# Mutating a nanobody against a Methylobacter PqqD family chaperone

An aspartate projects from a helix of the target and hydrogen-bonds to the backbone of a nanobody's second binding loop, CDR2. That target is the HPr-rel-A system PqqD family peptide chaperone from Methylobacter.

Target sequence: MSPPGAGDSGDQAGAMRREPVIRVPDNGVLLYRCWEDEYVFYHPATGDTHLFDQASADLILAVSAQPLSRAALLKRLSASLKSLTDQKIEQFLDELLMKCGQSGLLEVGEG

Starting nanobody (VHH): EVQLQASGGGFVQPGGSLRLSCAASGSTKSTAVVGWFRQAPGKEREFVSAIVGFKIEDSYYADSVKGRFTISRDNSKNTVYLQMNSLRAEDTATYYCAPGYFTGGRFRPEYWGQGTQVTVSS

Backbone model:
């Protein structure tokens, strides 16, 4: 009755599982101040500050409210920045996520 | 220093509508994260709604108000609005708006300004 040979069903691929999400690290608290359309994010644990433009800040704050997948972030960007090609929107997001990952403001987690 | 002030409260019959305003004072731009809270007599202040972002906006609602309340922002007036439709007696409360941030998925107000009274009564 039960199928034999199903030993690898839980493979590392995880392709059918939850999509990865972008989130604020568990110990991260994103405090911010707006100054002339620029945003300063402050990381209390490190004391570091980081500058972002409006669109970047909006996405970071959306992630702070809830973890979001890359696809969900692309959808928000596409809806807001309709004049840009999909390729440019993806490039914008990838550069933002790399900067946020290097600075410790955001991380990739499980959905 | 920015201080947000709520206004637009009043008396309304059940089923009616009101629109509350939340405006910043001073010369700085409003914050990207603004939340609405309410406090009924004898109860703790509870979350109602929040708006996040200027260009790329997200809106959040407590389950008790979903479908009836709509939060929005007019950047030209530096003002956040809470449109309250289909009001019920249990919506009677003092309503507050506050700037803040999210930690662990919960909205954390930085400070409180004056509230505005909403009374829903026949």
């Amino acid at each position: 009755m039960s199928p034999p040979g199903a030993g690898d069903s839980g493979d590392q691929a995880g392709a059918m599982r939850r999509e990865p999400v972008i989130r604020v690290p568990d110990n991260g608290v994103l405090l911010y101040r707006c100054w002339e359309d620029e945003y300063v994010f402050y990381h209390p644990a490190t004391g570091d500050t980081h500058l972002f433009d409006q669109a970047s800040a909006d996405l970071i704050l959306a992630v702070s409210a809830q973890p979001l997948s890359r696809a969900a972030l692309l959808k928000r960007l596409s809806a807001s920045l309709k004049s840009l090609t999909d390729q440019k929107i993806e490039q914008f997001l990838d550069e933002l996520l790399m900067k946020c990952g290097q600075s410790g403001l955001l991380e990739v987690g499980e959905g | 220093e920015v201080q947000l002030q709520a206004s637009g409260g009043g008396f309304v019959q059940p089923g009616g509508s009101l629109r509350l305003s939340c405006a910043a004072s001073g010369s700085t731009k409003s914050t990207a994260v603004v939340g609405w809270f309410r406090q009924a007599p004898g109860k703790e202040r509870e979350f109602v709604s929040a708006i996040v972002g200027f260009k790329i906006e997200d809106s959040y609602y407590a389950d008790s108000v979903k479908g009836r309340f709509t939060i929005s922002r007019d950047n030209s007036k530096n003002t956040v609005y809470l449109q309250m439709n289909s009001l019920r007696a249990e919506d009677t409360a003092t309503y507050y708006c506050a700037p803040g941030y999210f930690t662990g998925g919960r909205f954390r107000p930085e400070y409180w300004g004056q509230g505005t009274q909403v009374t829903v009564s026949s």

All structures and binding effects here are computed predictions, not laboratory measurements. Numbering is sequential along each chain, without an antibody scheme. Target residues are labelled as such; all others are the binder's.

Initially, residues 54–56 bond through their backbone to that aspartate, target Asp58. Ile56 nestles among target Ala55, Asp58, Leu59, Arg76, Leu77 and Ser80, while CDR3's Phe102 rests against target Ser64 and Ala65. Each step mutates the parent sequence, meaning the best design so far, which only an upgrade replaces.

## Step 1: p.Ile56Leu and p.Phe102Trp

Think of p.Ile56Leu with p.Phe102Trp as a large predicted downgrade to binding. No reliable complex emerges. Leucine's different branching or tryptophan's bulk could be responsible, but the two are not separated.

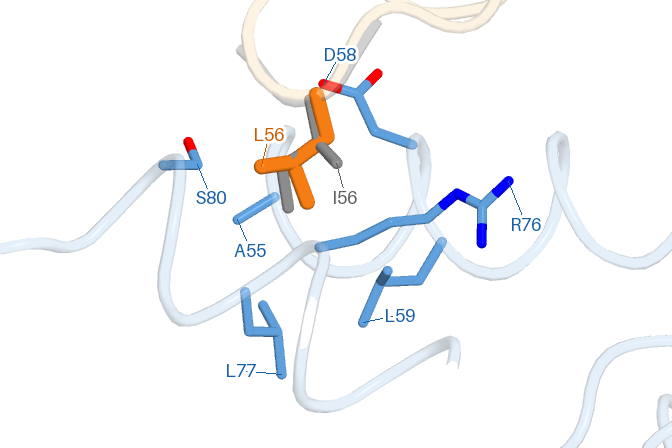
p.Ile56Leu, with the old side chain gray, the new orange, and target residues including Leu59 and Leu77 blue. Here and below, any dashes link polar atoms that lie close in one sampled model; the discussion ignores those that don't recur across predictions.

## Step 2: p.Lys55Ile

Checked in silico, p.Lys55Ile looks like an upgrade and is carried forward. This CDR2 residue still touches target Gln54 and keeps its backbone bond to target Asp58, though not to target Ser80. A compact, uncharged side chain may suit the helix surface better.

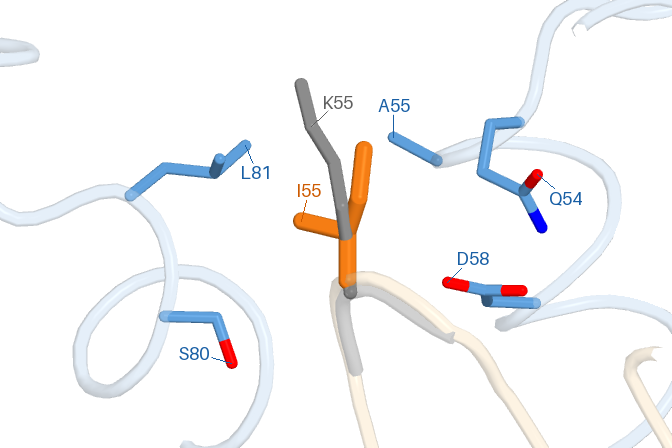
p.Lys55Ile beside target Gln54, Asp58 and Ser80.

## Step 3: p.Ile56Leu and p.Phe102Leu

The binder with p.Ile56Leu and p.Phe102Leu is a weaker predicted hit than the parent sequence. Leu56 keeps isoleucine's partners, and CDR3 gains backbone bonds to target Ser64 and Ala65, but framework Tyr60 leaves target Gln66. Added hydrogen bonds do not guarantee a better design.

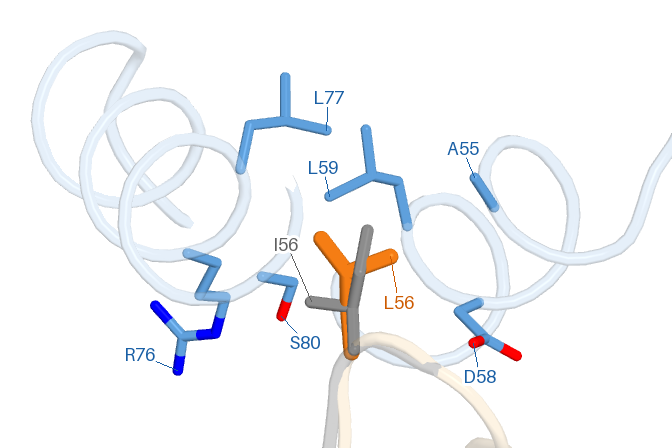
p.Ile56Leu among target Ala55, Leu59, Arg76 and Leu77.

## Step 4: p.Thr103Ser

Think of p.Thr103Ser as neutral for predicted binding; the parent sequence stays. Either CDR3 residue merely grazes target Val29, so threonine's methyl group probably contributes little.

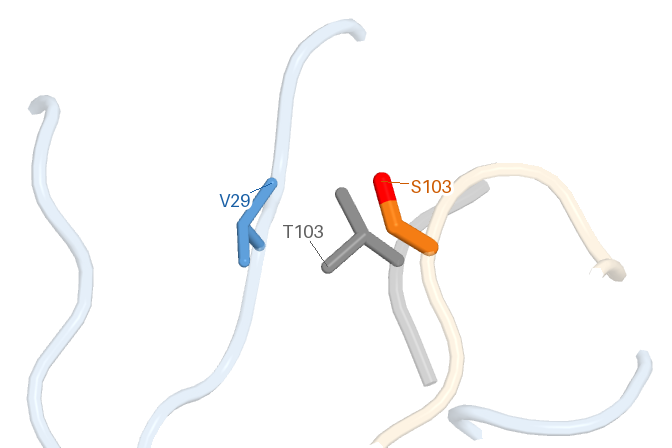
p.Thr103Ser near target Val29.

## Step 5: p.Ile55Leu, p.Asp58Asn and p.Phe102Val

Modelled together, p.Ile55Leu, p.Asp58Asn and p.Phe102Val look like a large downgrade. Leu55 preserves its contacts, Asn58 trades the salt bridge with target Arg76 for a hydrogen bond, and Val102 remains against target Ser64 and Ala65. Ile56 loses target Leu77, suggesting a less snug fit that no single mutation can be blamed for.

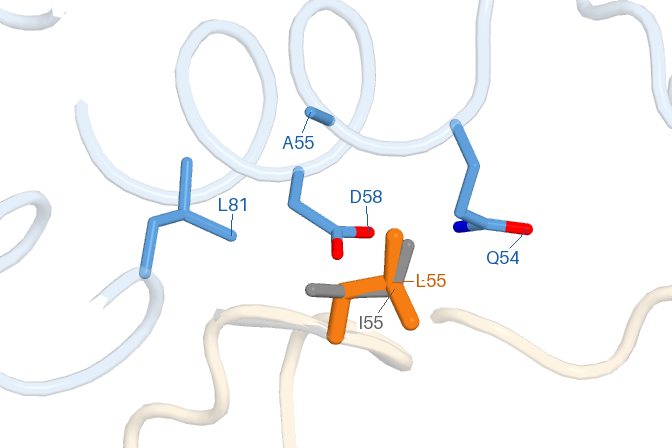
p.Ile55Leu beside target Gln54, Ala55 and Leu81.

## Step 6: p.Asp58Ser and p.Thr103Ser

With p.Asp58Ser and p.Thr103Ser, the binder is a stronger predicted hit, and both mutations are kept. In CDR2, Ser58 replaces the salt bridge to target Arg76 with a hydrogen bond, while Tyr60 gains a bond to the backbone of target Ala62. Because p.Thr103Ser alone is neutral, Ser58 is the likelier cause, perhaps by letting its neighbours settle.

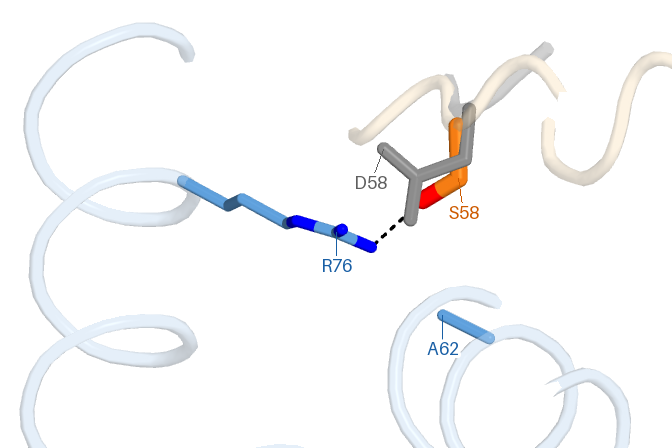
p.Asp58Ser with target Ala62 and Arg76.

## Step 7: p.Ile55Glu and p.Gly100Trp

Think of p.Ile55Glu with p.Gly100Trp as a severe downgrade to modelled binding. The nanobody has no dependable placement. Glutamate may be repelled by target Asp58, and tryptophan may crowd CDR3 where the Gly100 backbone bonds to target Tyr32.

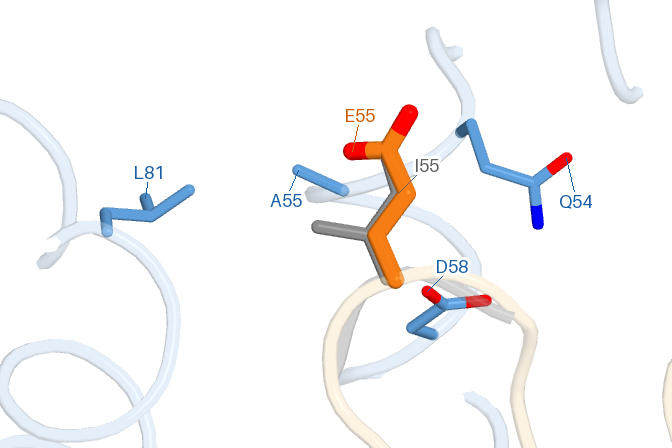
p.Ile55Glu laid onto the parent's pose, near target Gln54 and Asp58.

## Step 8: p.Phe54Lys, p.Tyr101Pro and p.Gly104Ser

Checked computationally, p.Phe54Lys, p.Tyr101Pro and p.Gly104Ser look like an upgrade, and all enter the parent sequence. The binder shifts. Lys54 retains phenylalanine's contacts, and its positive charge adds a salt bridge to target Asp37. Pro101 gives up tyrosine's contact with target Val29, but the backbones of Phe102, Ser104 and Gly105 now pair with that of target Ala65, and Ser104 also with target Ser64. Proline may stiffen CDR3 helpfully, although its share is not isolated.

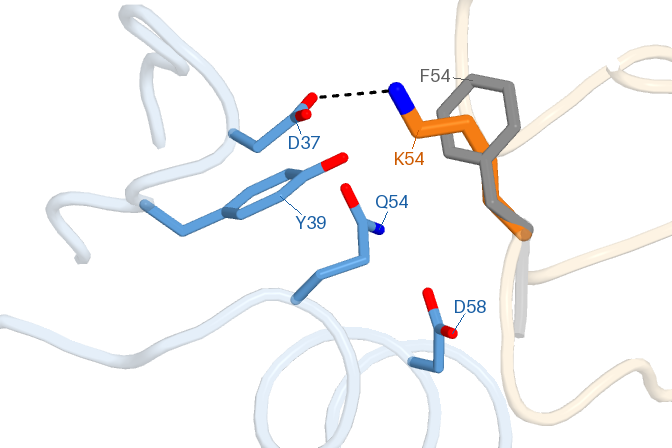
p.Phe54Lys with target Asp37, Tyr39 and Gln54.

## Step 9: p.Ala32Ser, p.Val33Leu and p.Ile55Leu

The binder with p.Ala32Ser, p.Val33Leu and p.Ile55Leu is a far weaker predicted hit. In CDR1, Ser32 gains a hydrogen bond to target Tyr39, while Leu33 finds no lasting partner. Leu55 moves from target Gln54 to target Ala55 and Leu81. The repositioned binder loses the Lys54 salt bridge and some CDR3 backbone pairing, which plausibly outweighs the gains.

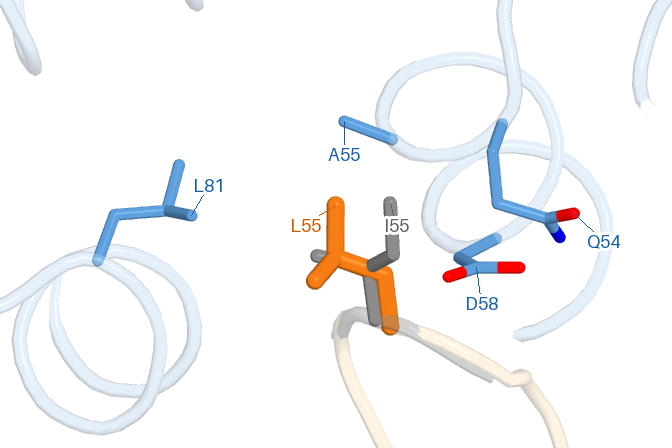
p.Ile55Leu with target Gln54, Ala55 and Leu81.

## Step 10: p.Gly53Trp

Think of p.Gly53Trp as a large predicted downgrade. Gly53 just brushes target Asp58, and with tryptophan no convincing complex forms. There may be no room for a large ring beside CDR2's backbone bonds.

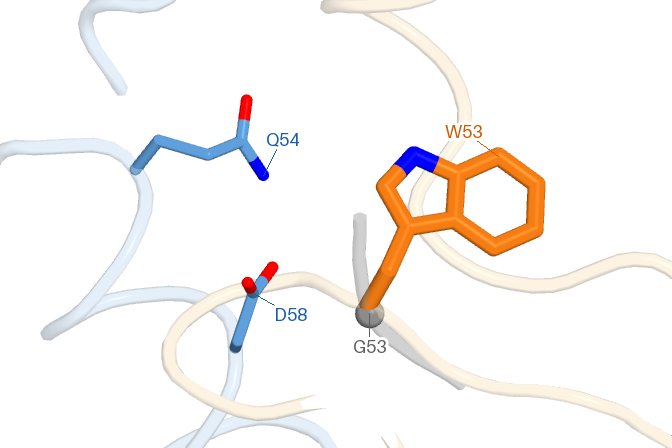
p.Gly53Trp laid onto the parent's pose, beside target Gln54 and Asp58.

## Step 11: p.Gly53Ala and p.Phe102Gln

In silico, p.Gly53Ala with p.Phe102Gln looks like a steep downgrade. Placement is again uncertain. Even a methyl group may crowd position 53, or polar glutamine may be a poor substitute for the ring against target Ala65.

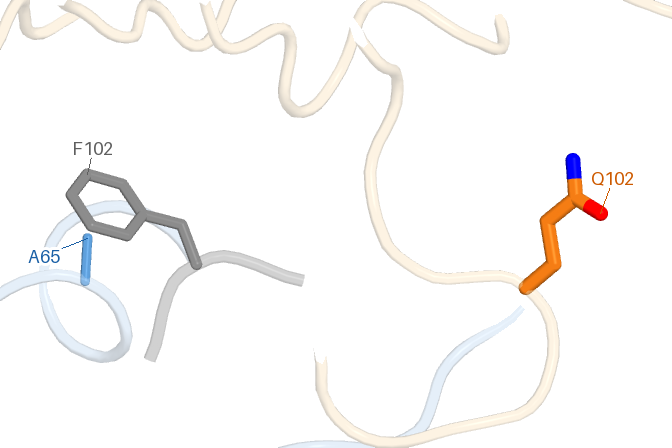
p.Phe102Gln laid onto the parent's pose, beside target Ala65.

## Step 12: p.Phe102Met

The binder with p.Phe102Met is predicted to be comparable to the parent sequence, which keeps Phe102. Methionine preserves both the packing and the backbone bond with target Ala65, suggesting that a long nonpolar side chain can stand in for the ring.

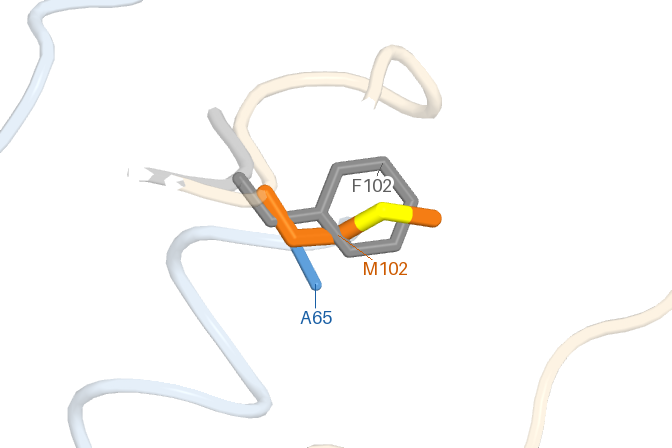
p.Phe102Met against target Ala65.

## Step 13: p.Lys54Ile, p.Ile55Lys and p.Glu57Ala

Think of p.Lys54Ile, p.Ile55Lys and p.Glu57Ala as a downgrade to computed binding. Ile54 cannot form the salt bridge to target Asp37, and Lys55 loses target Gln54 and Ser80. Position 57 only skims target Ser80 either way. Moving the positive charge along by one residue does not recover its partner.

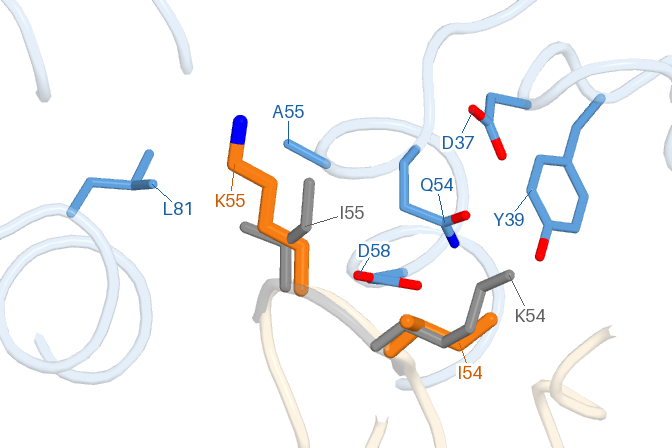
p.Lys54Ile and p.Ile55Lys near target Asp37, Gln54 and Asp58.

## Step 14: p.Lys54Phe, p.Ser58Asp and p.Ser103Thr

Checked in silico, the reversions p.Lys54Phe, p.Ser58Asp and p.Ser103Thr look like a large downgrade. The salt bridge to target Arg76 returns as the one to target Asp37 disappears, and residue 103 switches its hydrogen bond from target Gly28 to target Ser64. The salt bridges may be unequal in value, though the combined change cannot establish that.

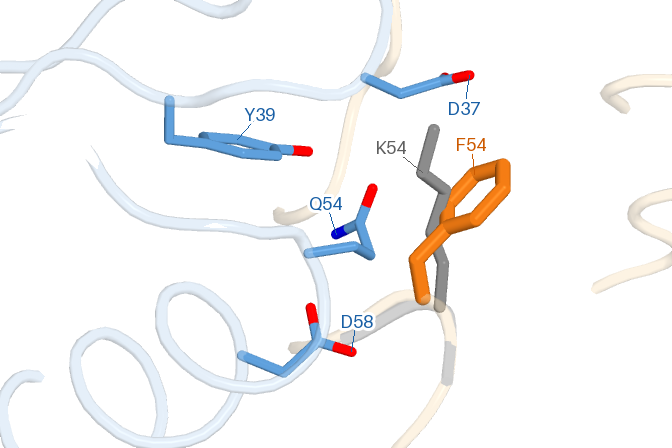
p.Lys54Phe with target Asp37, Tyr39 and Gln54.

## Step 15: p.Ile56Lys

With p.Ile56Lys, the binder is a much weaker predicted hit. No trustworthy pose remains. Isoleucine fills a pocket lined by target Leu59, Leu77 and Leu81, where lysine would probably bury a positive charge close to target Arg76.

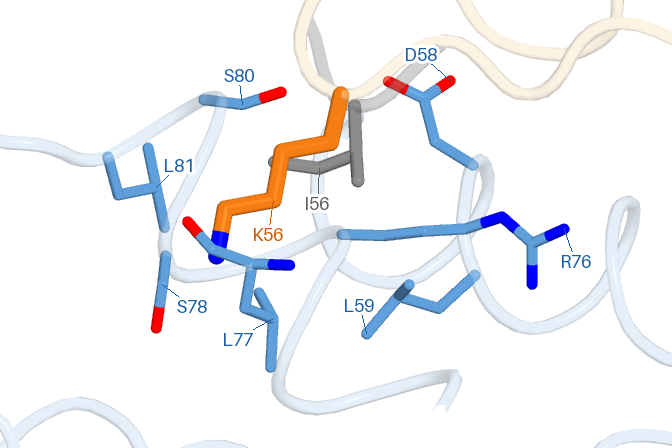
p.Ile56Lys laid onto the parent's pose, among target Leu59, Arg76, Leu77 and Leu81.

## Step 16: p.Val33Ile, p.Gly53Lys and p.Ser103Ile

Think of p.Val33Ile, p.Gly53Lys and p.Ser103Ile as a major predicted downgrade. The complex is poorly defined. Val33 has little contact to lose, whereas Ile103 lacks the hydroxyl that bonds to the backbone of target Gly28. The result also fits the earlier replacements of Gly53.

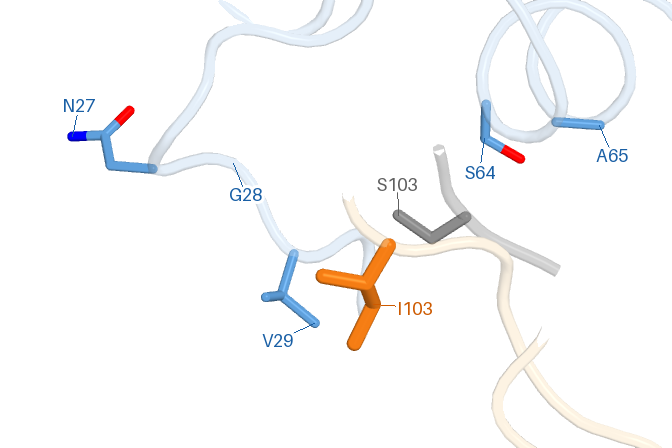
p.Ser103Ile near target Gly28, Val29 and Ser64.

## Step 17: p.Val52Asn

When modelled, p.Val52Asn looks like a large downgrade. This CDR2 residue still touches target Leu61 and adds a hydrogen bond to its backbone, but Tyr60 loses target Gln66. The new bond probably fails to repay the cost of stripping water from an amide.

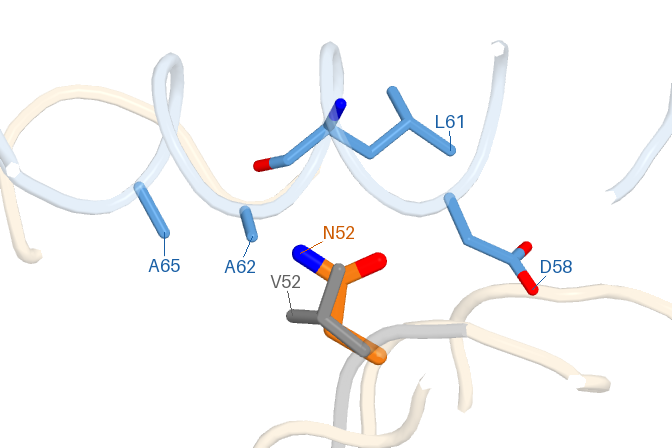
p.Val52Asn beside target Leu61 and Ala62.

## Step 18: p.Phe102Asn

The binder with p.Phe102Asn is a far weaker computed hit than the parent sequence. Its pose changes, and CDR3 trades backbone bonds with target Ser64 and Ala65 for bonds with target Leu30 and Tyr32. Nonpolar packing at position 102 appears to help hold the loop in place.

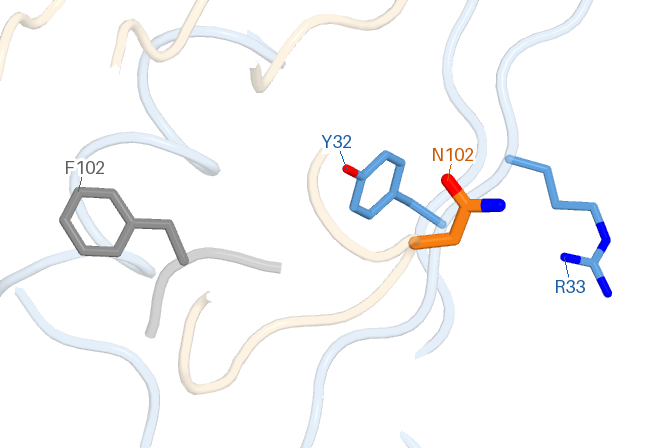
p.Phe102Asn near target Tyr32 and Arg33, with the old binder laid onto the new pose.

## Step 19: p.Ser104Gly

Think of p.Ser104Gly as neutral for predicted binding, so Ser104 stays. Glycine makes the same backbone bonds to target Ser64 and Ala65. The gain in step 8 therefore more likely comes from Lys54, Pro101 or both.

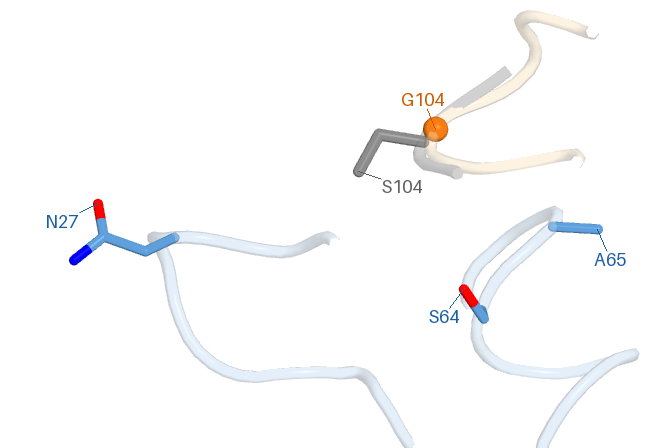
p.Ser104Gly beside target Asn27, Ser64 and Ala65.

## The resulting design

The best design is the one from step 8, carrying p.Phe54Lys, p.Lys55Ile, p.Asp58Ser, p.Tyr101Pro, p.Thr103Ser and p.Gly104Ser. Its predicted binding is far better than the starting nanobody's, and its interface is modelled with confidence.

Final sequence: EVQLQASGGGFVQPGGSLRLSCAASGSTKSTAVVGWFRQAPGKEREFVSAIVGKIIESSYYADSVKGRFTISRDNSKNTVYLQMNSLRAEDTATYYCAPGPFSSGRFRPEYWGQGTQVTVSS

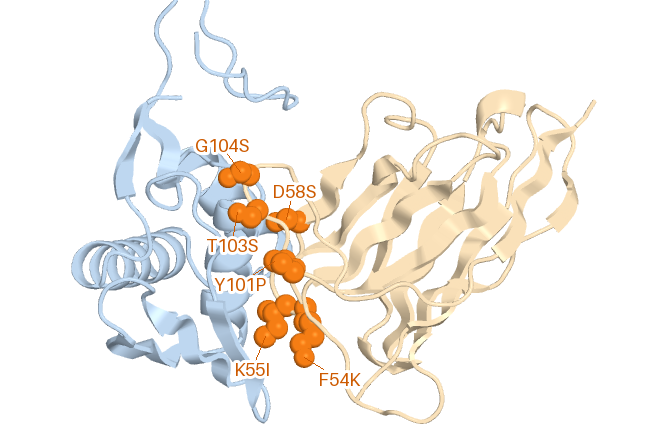
The final complex, with the target pale blue, the binder pale orange and side chains that differ from the start as orange spheres.

## What this target wants from a binder

The predictions favor a CDR2 whose backbone at 54–56 bonds to target Asp58, with Ile56 in the leucine-lined pocket and nonpolar Val52 against target Leu61. They also favor isoleucine at 55, a small hydroxyl side chain at 58 facing target Arg76, and lysine at 54 reaching target Asp37, although the last two rest on combined mutations. Framework Tyr60 adds packing against target Ala65 and Gln66.

In CDR3, the favored arrangement pairs backbone with target Ser64 and Ala65, supported by phenylalanine or methionine at 102. Position 104 accepts serine or glycine.

The predictions argue against lysine at 56, asparagine at 52 or 102, and bulk at 53, where every variant lacking glycine fares much worse. Leucine at 55 or 56 also warrants caution: it is never tried alone, but every combination containing it falls behind its parent sequence.